# Reading the interface of a minibinder for a Rieske protein

The starting design is a helical minibinder of 91 residues that sits mainly against the loops of a bacterial Rieske (2Fe-2S) protein.

Starting design: QDILKKYSAKEILEMYEKENGDNPAKELLEYLKSGEISKKEYDKELRAFLRSYGEKLGRKAVGIKNVEKTKKIAKKIKLALWRYVKKKENQ

Target: MVSQWIEVADINDFNQSNKKVVRINNDLEVLIIKVKDSFFAVENRCSHDEKPLDSGKIVDEKVIECNYHGARFDITTGKALKMPAVAPINIFKTKVENQKIYILLD

Co-folded model of the target and the binder:
């Protein structure tokens, strides 16, 4: 399967919010997170409780904390950071070209 | 195109470890043996990890356009990995 970059957002979508939810298909929803001038992409499903992550908080510029049970994930690696959550979340590489944000589906 | 025809469940988990630097299935077993998590918590977290990894591998194998085919492949991978981990658990 050849990897492909998919356009998901405009940088101006983040003028008033640091997060945007993007539905890729019926089974995949991605959360785009802005931290300073960087963008990160994670699957919008907490591995611990299967709730969406978009209501969660960004902590220390690298961590998303689930609002429901407090599971914490590193947004750059997808790794769970605090027991009892151990299962990681899926992440996606990002890039910005011509003010558009893309994620890599590989 | 079927990753399970090319690789064993063991090899597939080793690929995860090479790419990510850890193996959540091994970590979970260690936490279970140490008593840090219950059997119920262990099974739940293991299923979540294998589901997510299976879905990633299914998308890589099939893409995102044929959702039903991707789901079928992802479930096959998840089940094969689950069976392998459970067999190792009984050693």

Binder helix 2 rests on target M83, V86 and P88. Helix 3 runs past target R45, S47, H48, E50 and A85 to P88, while the following loop and helix 4 reach target N25, D27 and L105.

All structures and outcomes here are computed predictions, with no experiment behind them. Each trial alters the template, meaning the best design so far, and is compared with it.

## Trial 1: F49->W + K60->W

Q: In binder helix 3, F49 lies against target A87 and P88, and K60 against target D106. What happens when both become tryptophan?

A: Predicted binding is greatly reduced. W49 keeps the same partners and W60 adds target M1, while binder V67 loses target D27. The bulky rings may shift the binder, but neither can be blamed alone.

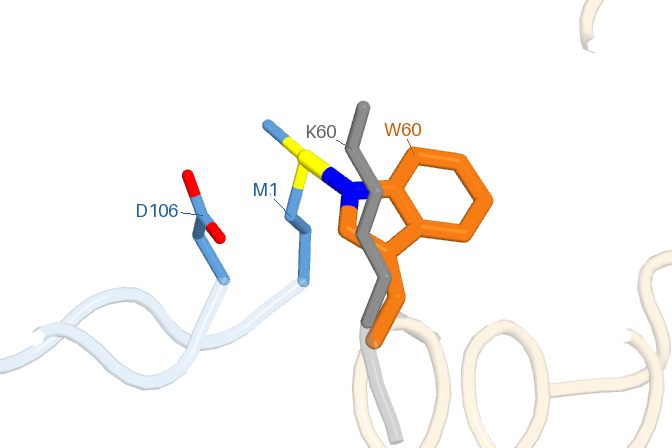
Binder K60->W is shown with target M1 and D106, with the old side chain gray, the new one orange and target residues blue. Each close-up shows one of several predicted models, with close polar atoms joined by dashes; some don't hold up in repeat predictions, and the text doesn't count them.

## Trial 2: G63->D

Q: Binder G63, in the loop after helix 3, just grazes target M1. How does aspartate fare?

A: The predicted effect is strongly negative. D63 finds no lasting partner, and binder A48 and V67 lose target S47 and D27, respectively. The loop may need a backbone shape that glycine adopts more easily.

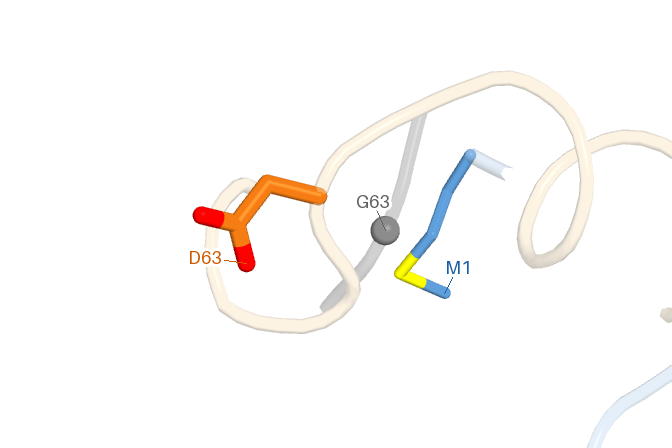
Binder G63->D is shown with target M1, the old binder laid onto the new pose.

## Trial 3: L28->T + I64->Y

Q: Binder L28 in helix 2 touches target V86. Binder I64, in a loop, touches target L105 and hydrogen-bonds through its backbone to target N25. What do threonine and tyrosine do here?

A: Predicted binding is improved, and this pair enters the template. T28 still meets V86, while Y64 keeps the old contacts and adds target I6 and I24. Binder I37 and E45 also gain packing against target P84 and V86, respectively. The ring plausibly covers more hydrophobic surface, though the two changes share the credit.

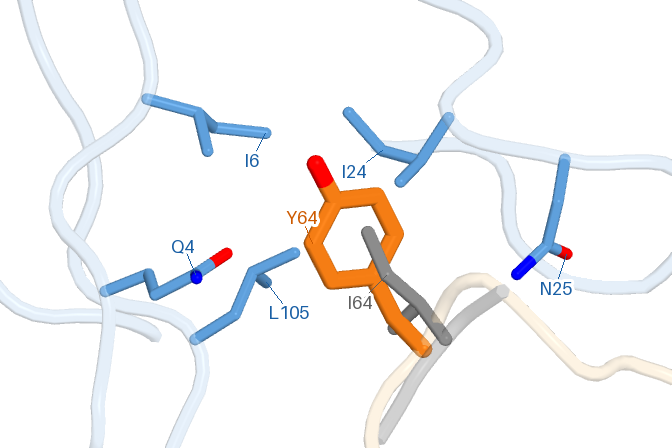
Binder I64->Y is shown with target Q4, I6, I24, N25 and L105.

## Trial 4: E36->P + V62->N

Q: Binder E36, in a loop, rests on target M83, and V62 in helix 3 brushes target M1. What follows from proline and asparagine?

A: This is a far poorer predicted binder, and it cannot be placed reliably on the target. Proline might constrain the loop, or asparagine weaken the helix, but there are no dependable contacts to tell.

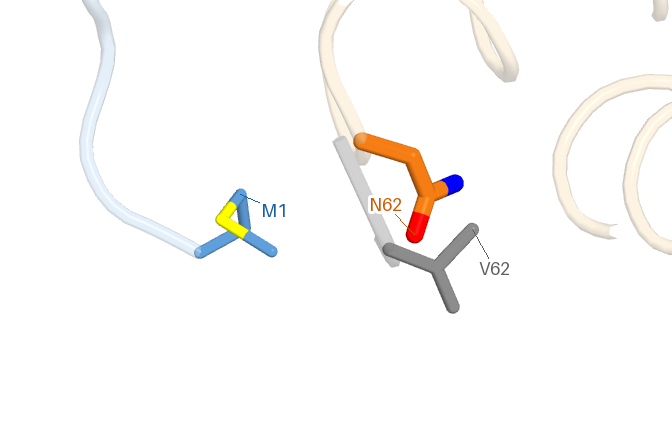
Binder V62->N is shown with target M1, the variant laid onto the earlier design's pose.

## Trial 5: A48->L

Q: Binder A48 in helix 3 sits against target S47. What does a larger side chain do?

A: It is expected to hurt considerably. L48 touches target H48 and E50 as well as S47, but binder E45 loses its packing against target V86. Leucine probably crowds this polar spot.

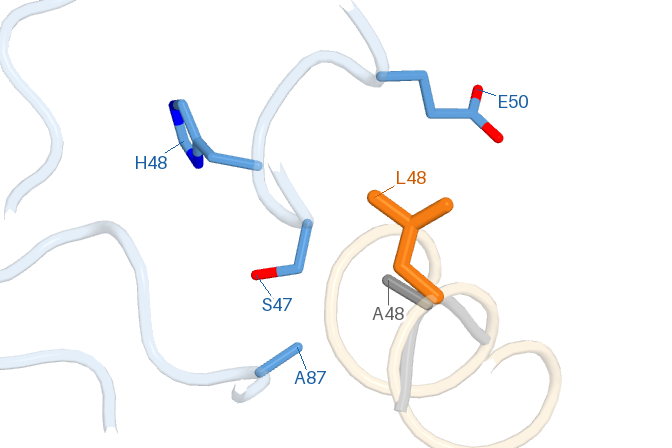
Binder A48->L is shown with target S47, H48, E50 and A87.

## Trial 6: A48->G

Q: What if binder A48 instead loses the methyl group that meets target S47?

A: Glycine is computed to be highly unfavorable. It makes only faint contact with target S47 and A87, and it tends to destabilize helices. Taken with leucine, this suggests that alanine is about the size that fits.

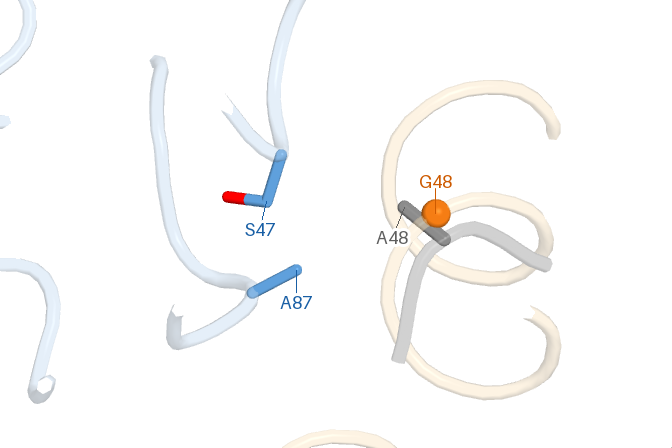
Binder A48->G is shown with target S47 and A87.

## Trial 7: E45->D + V67->L

Q: Binder E45 in helix 3 hydrogen-bonds to target H48 and the backbone of V86 and A87, and lies against A85 and V86. Binder V67 in helix 4 touches target N25 and D27. How do two conservative changes fare?

A: Predicted binding drops sharply. D45 loses the hydrogen bonds and only skims target A85 to A87, while L67 adds target N26. Binder F49 also loses target A87, and binder S52 its hydrogen bond to target R45. Aspartate is probably too short, although L67 may contribute.

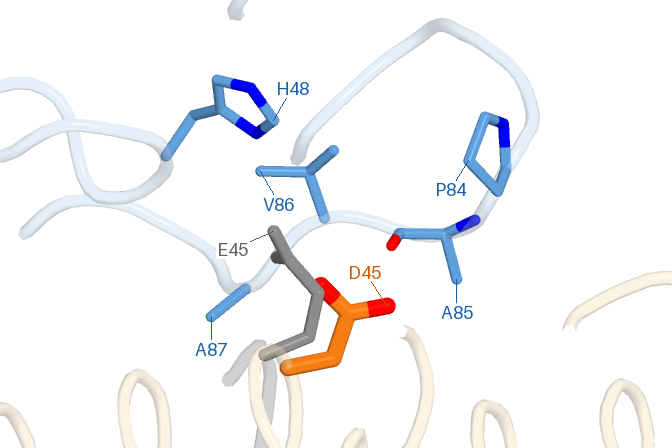
Binder E45->D is shown with target H48, P84, A85, V86 and A87.

## Trial 8: K60->V

Q: Binder K60 in helix 3 leans on target D106. What does valine do there?

A: The predicted effect is negative, and large. V60 still touches D106, but binder I37 loses target P84 and binder S52 its bond to target R45. Like tryptophan, valine removes a positive charge beside an acidic residue, which may matter even without a salt bridge.

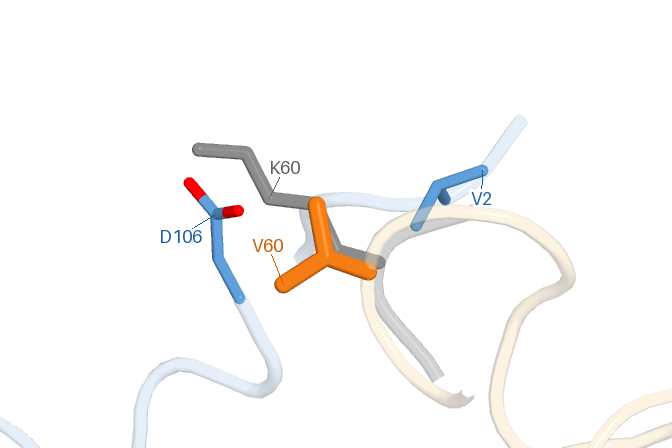
Binder K60->V is shown with target V2 and D106.

## Trial 9: Y64->W

Q: Binder Y64 covers target I6, I24 and L105, with a backbone bond to target N25. How does a larger ring compare?

A: Tryptophan gives a poorer predicted binder. It keeps N25 and L105, trades I6 and I24 for target L28 and F92, and hydrogen-bonds to the backbone of target D106. Binder K60 loses D106, and binder E45 its packing against target V86, so fitting the ring may disturb other contacts.

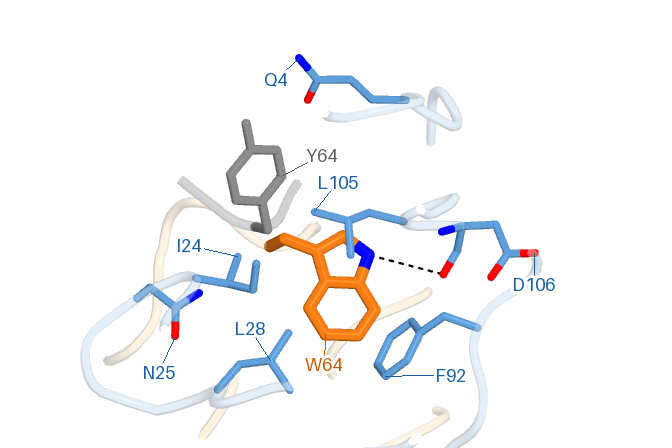
Binder Y64->W is shown with target Q4, I24, N25, L28, F92, L105 and D106.

## Trial 10: R59->M + K71->F

Q: Binder R59 in helix 3 touches target L28, and binder K71 in helix 4 forms a salt bridge with target D27. What if both turn hydrophobic?

A: The pair is expected to hurt badly, and no trustworthy binding arrangement emerges. Losing positive charge near acidic D27 is a plausible cause, but the two effects cannot be separated.

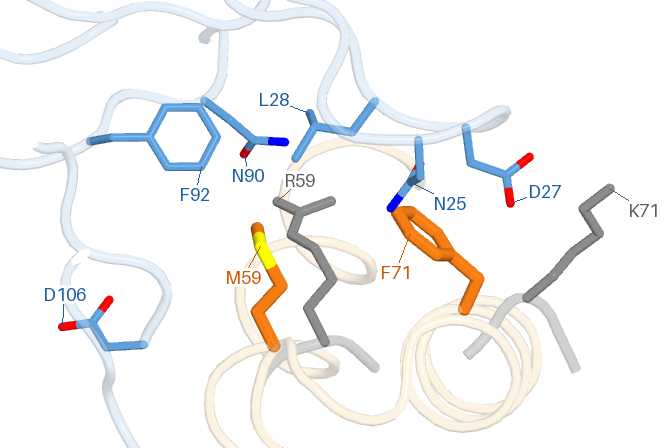
Binder R59->M + K71->F is shown with target N25, D27, L28, N90, F92 and D106.

## Trial 11: E41->R + K56->W

Q: In binder helix 3, E41 grazes target P84, and K56 grazes target N90 and D106. What do arginine and tryptophan bring?

A: Predicted binding is much reduced. R41 settles against target H48 and P84, while W56 remains marginal. Binder A48 loses target S47, and binder R51 and S52 lose contacts with target R45. Either change might have nudged helix 3 out of position.

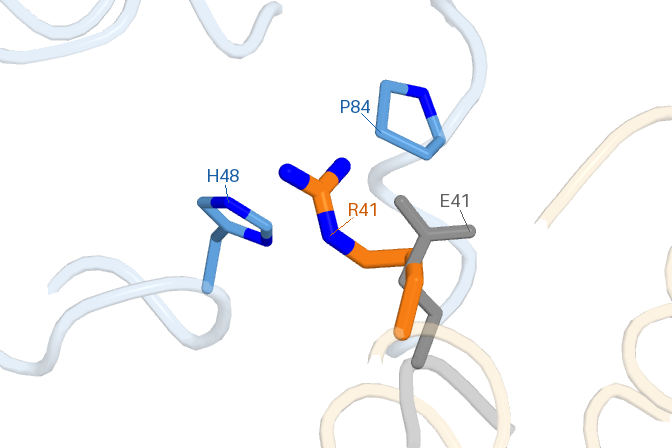
Binder E41->R is shown with target H48 and P84.

## Trial 12: E41->Q

Q: Binder E41 has only that light contact with target P84. What does its neutral counterpart do?

A: Glutamine is computed to be unfavorable. It holds no steady contact, and binder F49 loses target A87. Both replacements at 41 remove a negative charge, which may matter, though the local contacts do not show why.

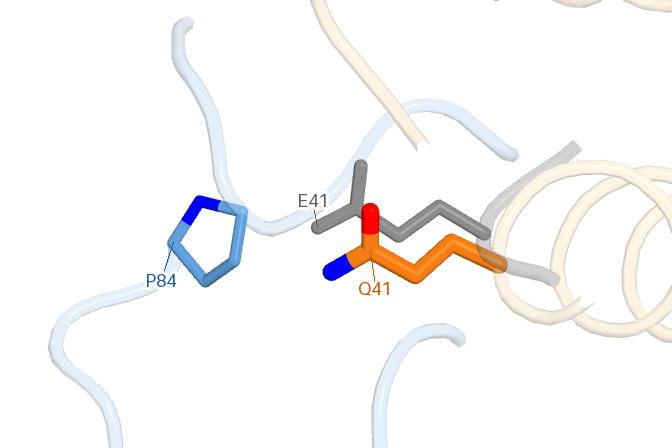
Binder E41->Q is shown with target P84.

## Trial 13: R59->Y + A61->Q

Q: In binder helix 3, R59 meets target L28 and A61 brushes target M1. How do tyrosine and glutamine fare?

A: The predicted effect is severely negative, and the binder's placement becomes uncertain. This also happened in the other trial that replaced R59, hinting that arginine matters, but each included a second change.

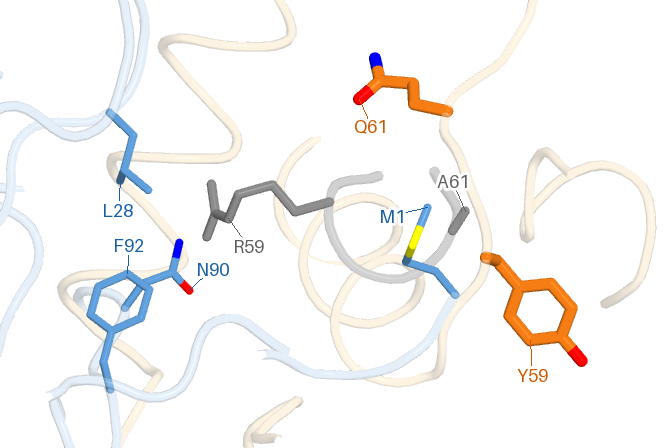
Binder R59->Y + A61->Q is shown with target M1, L28, N90 and F92, the variant laid onto the earlier design's pose.

## Trial 14: S52->E

Q: Binder S52 in helix 3 hydrogen-bonds to target R45 and, through its backbone, to target N90. What does glutamate do?

A: It makes a better predicted binder and joins the template. E52 forms a salt bridge with R45 and touches target S47, which seems to outweigh losing the N90 bond and approaching acidic target E43. Contacts shift elsewhere too: binder P24 and E27 gain target V86 and binder E45 gains target P84, while binder D22, P24 and I37 lose target K79, P88 and P84, respectively.

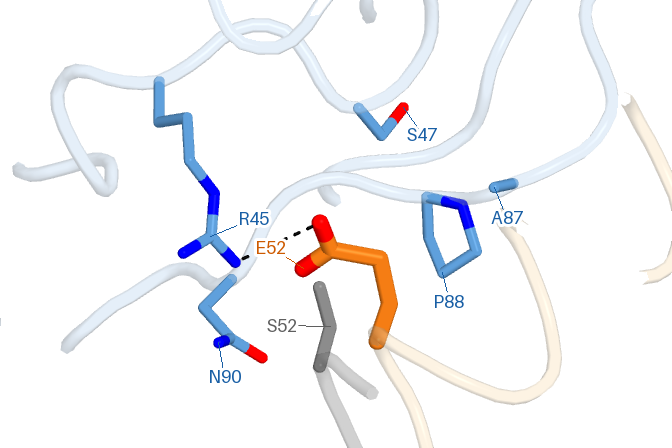
Binder S52->E is shown with target R45, S47, A87, P88 and N90.

## Trial 15: P24->Y

Q: Binder P24 in helix 2 rests on target V86. What happens with tyrosine?

A: The change is expected to hurt a great deal. Y24 spreads over target V86, A87 and P88, but binder E27, T28 and Y31 all lose V86. The ring probably props the rest of helix 2 away.

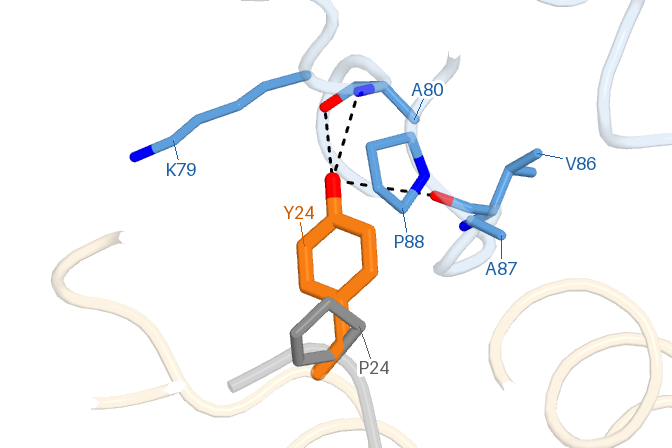
Binder P24->Y is shown with target K79, A80, V86, A87 and P88.

## Trial 16: V67->R + K71->R

Q: In binder helix 4, V67 touches target N25 and D27, and K71 forms a salt bridge with D27. How does arginine fare at both?

A: This variant is a much poorer predicted binder. R67 pairs with D27 but leaves N25, and R71 has no stable partner. Binder R59 loses its own bridge to D27, and binder E45 its bond to the backbone of target V86. The positive side chains may be competing for the same aspartate.

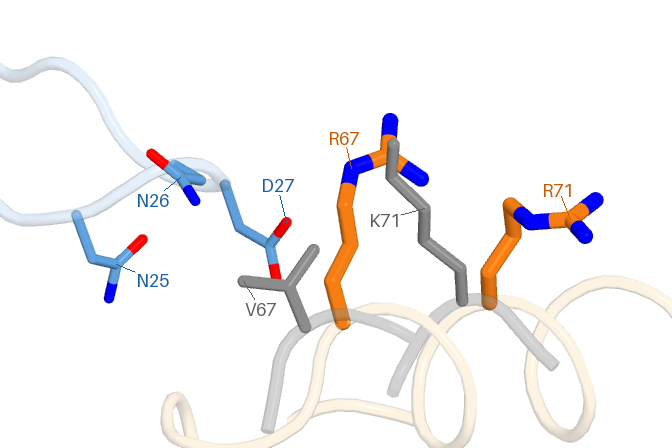
Binder V67->R + K71->R is shown with target N25, N26 and D27.

## Trial 17: Y16->F

Q: Binder Y16 in helix 1 lightly touches target P88. What does removing its hydroxyl do?

A: Predicted binding is reduced. F16 has no persistent target contact, binder N20 loses its backbone bond to target K79, and binder E45 its bond to the backbone of target V86. The hydroxyl may help position this region, though the contacts do not show how.

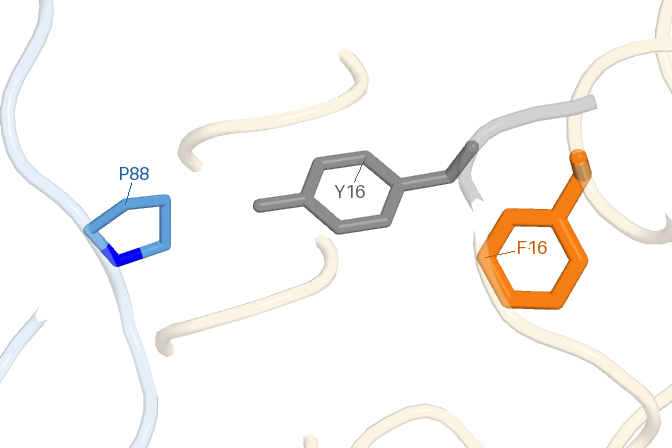
Binder Y16->F is shown with target P88.

## What this target wants from a binder

The best design carries L28->T + I64->Y + S52->E. It is a far better predicted binder than the start, and its interface is modelled with confidence.

Final design: QDILKKYSAKEILEMYEKENGDNPAKETLEYLKSGEISKKEYDKELRAFLREYGEKLGRKAVGYKNVEKTKKIAKKIKLALWRYVKKKENQ

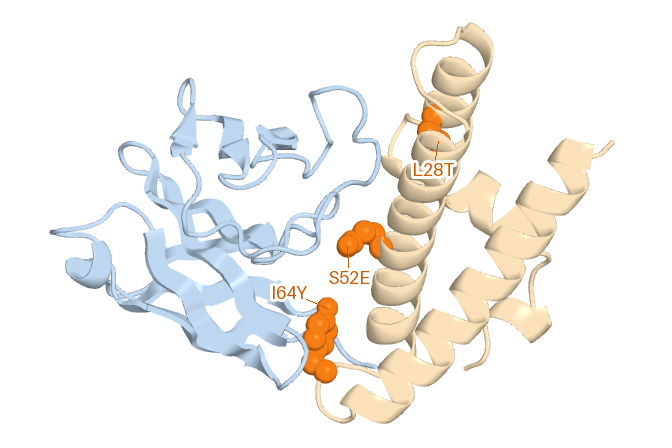
The final complex is shown with the target pale blue, the binder pale orange and the side chains that differ from the start as orange spheres.

The predictions favor a close fit around target M83 to P88. Binder P24, E27, T28 and Y31 share target V86, and binder F49 supplies an aromatic ring for target A87 and P88. Binder position 45 appears to need glutamate's reach to hydrogen-bond with target H48 and the V86 backbone.

They also favor matched charges: binder E52 and E55 for target R45, binder R59 for target D27 and E43, and binder K71 for D27, with compact V67 alongside. At binder position 64, tyrosine is preferred to tryptophan. In the final model it bonds to target N25 and D106 and lies against M1, L28 and L105.

The predictions argue against extra bulk at binder 24 or 48, glycine at 48, and probably against crowding arginines around target D27. They also favor keeping binder Y16, E41, K60 and G63, despite their modest direct contact. A side chain that touches more of the target can still lower predicted binding when other contacts are lost with it.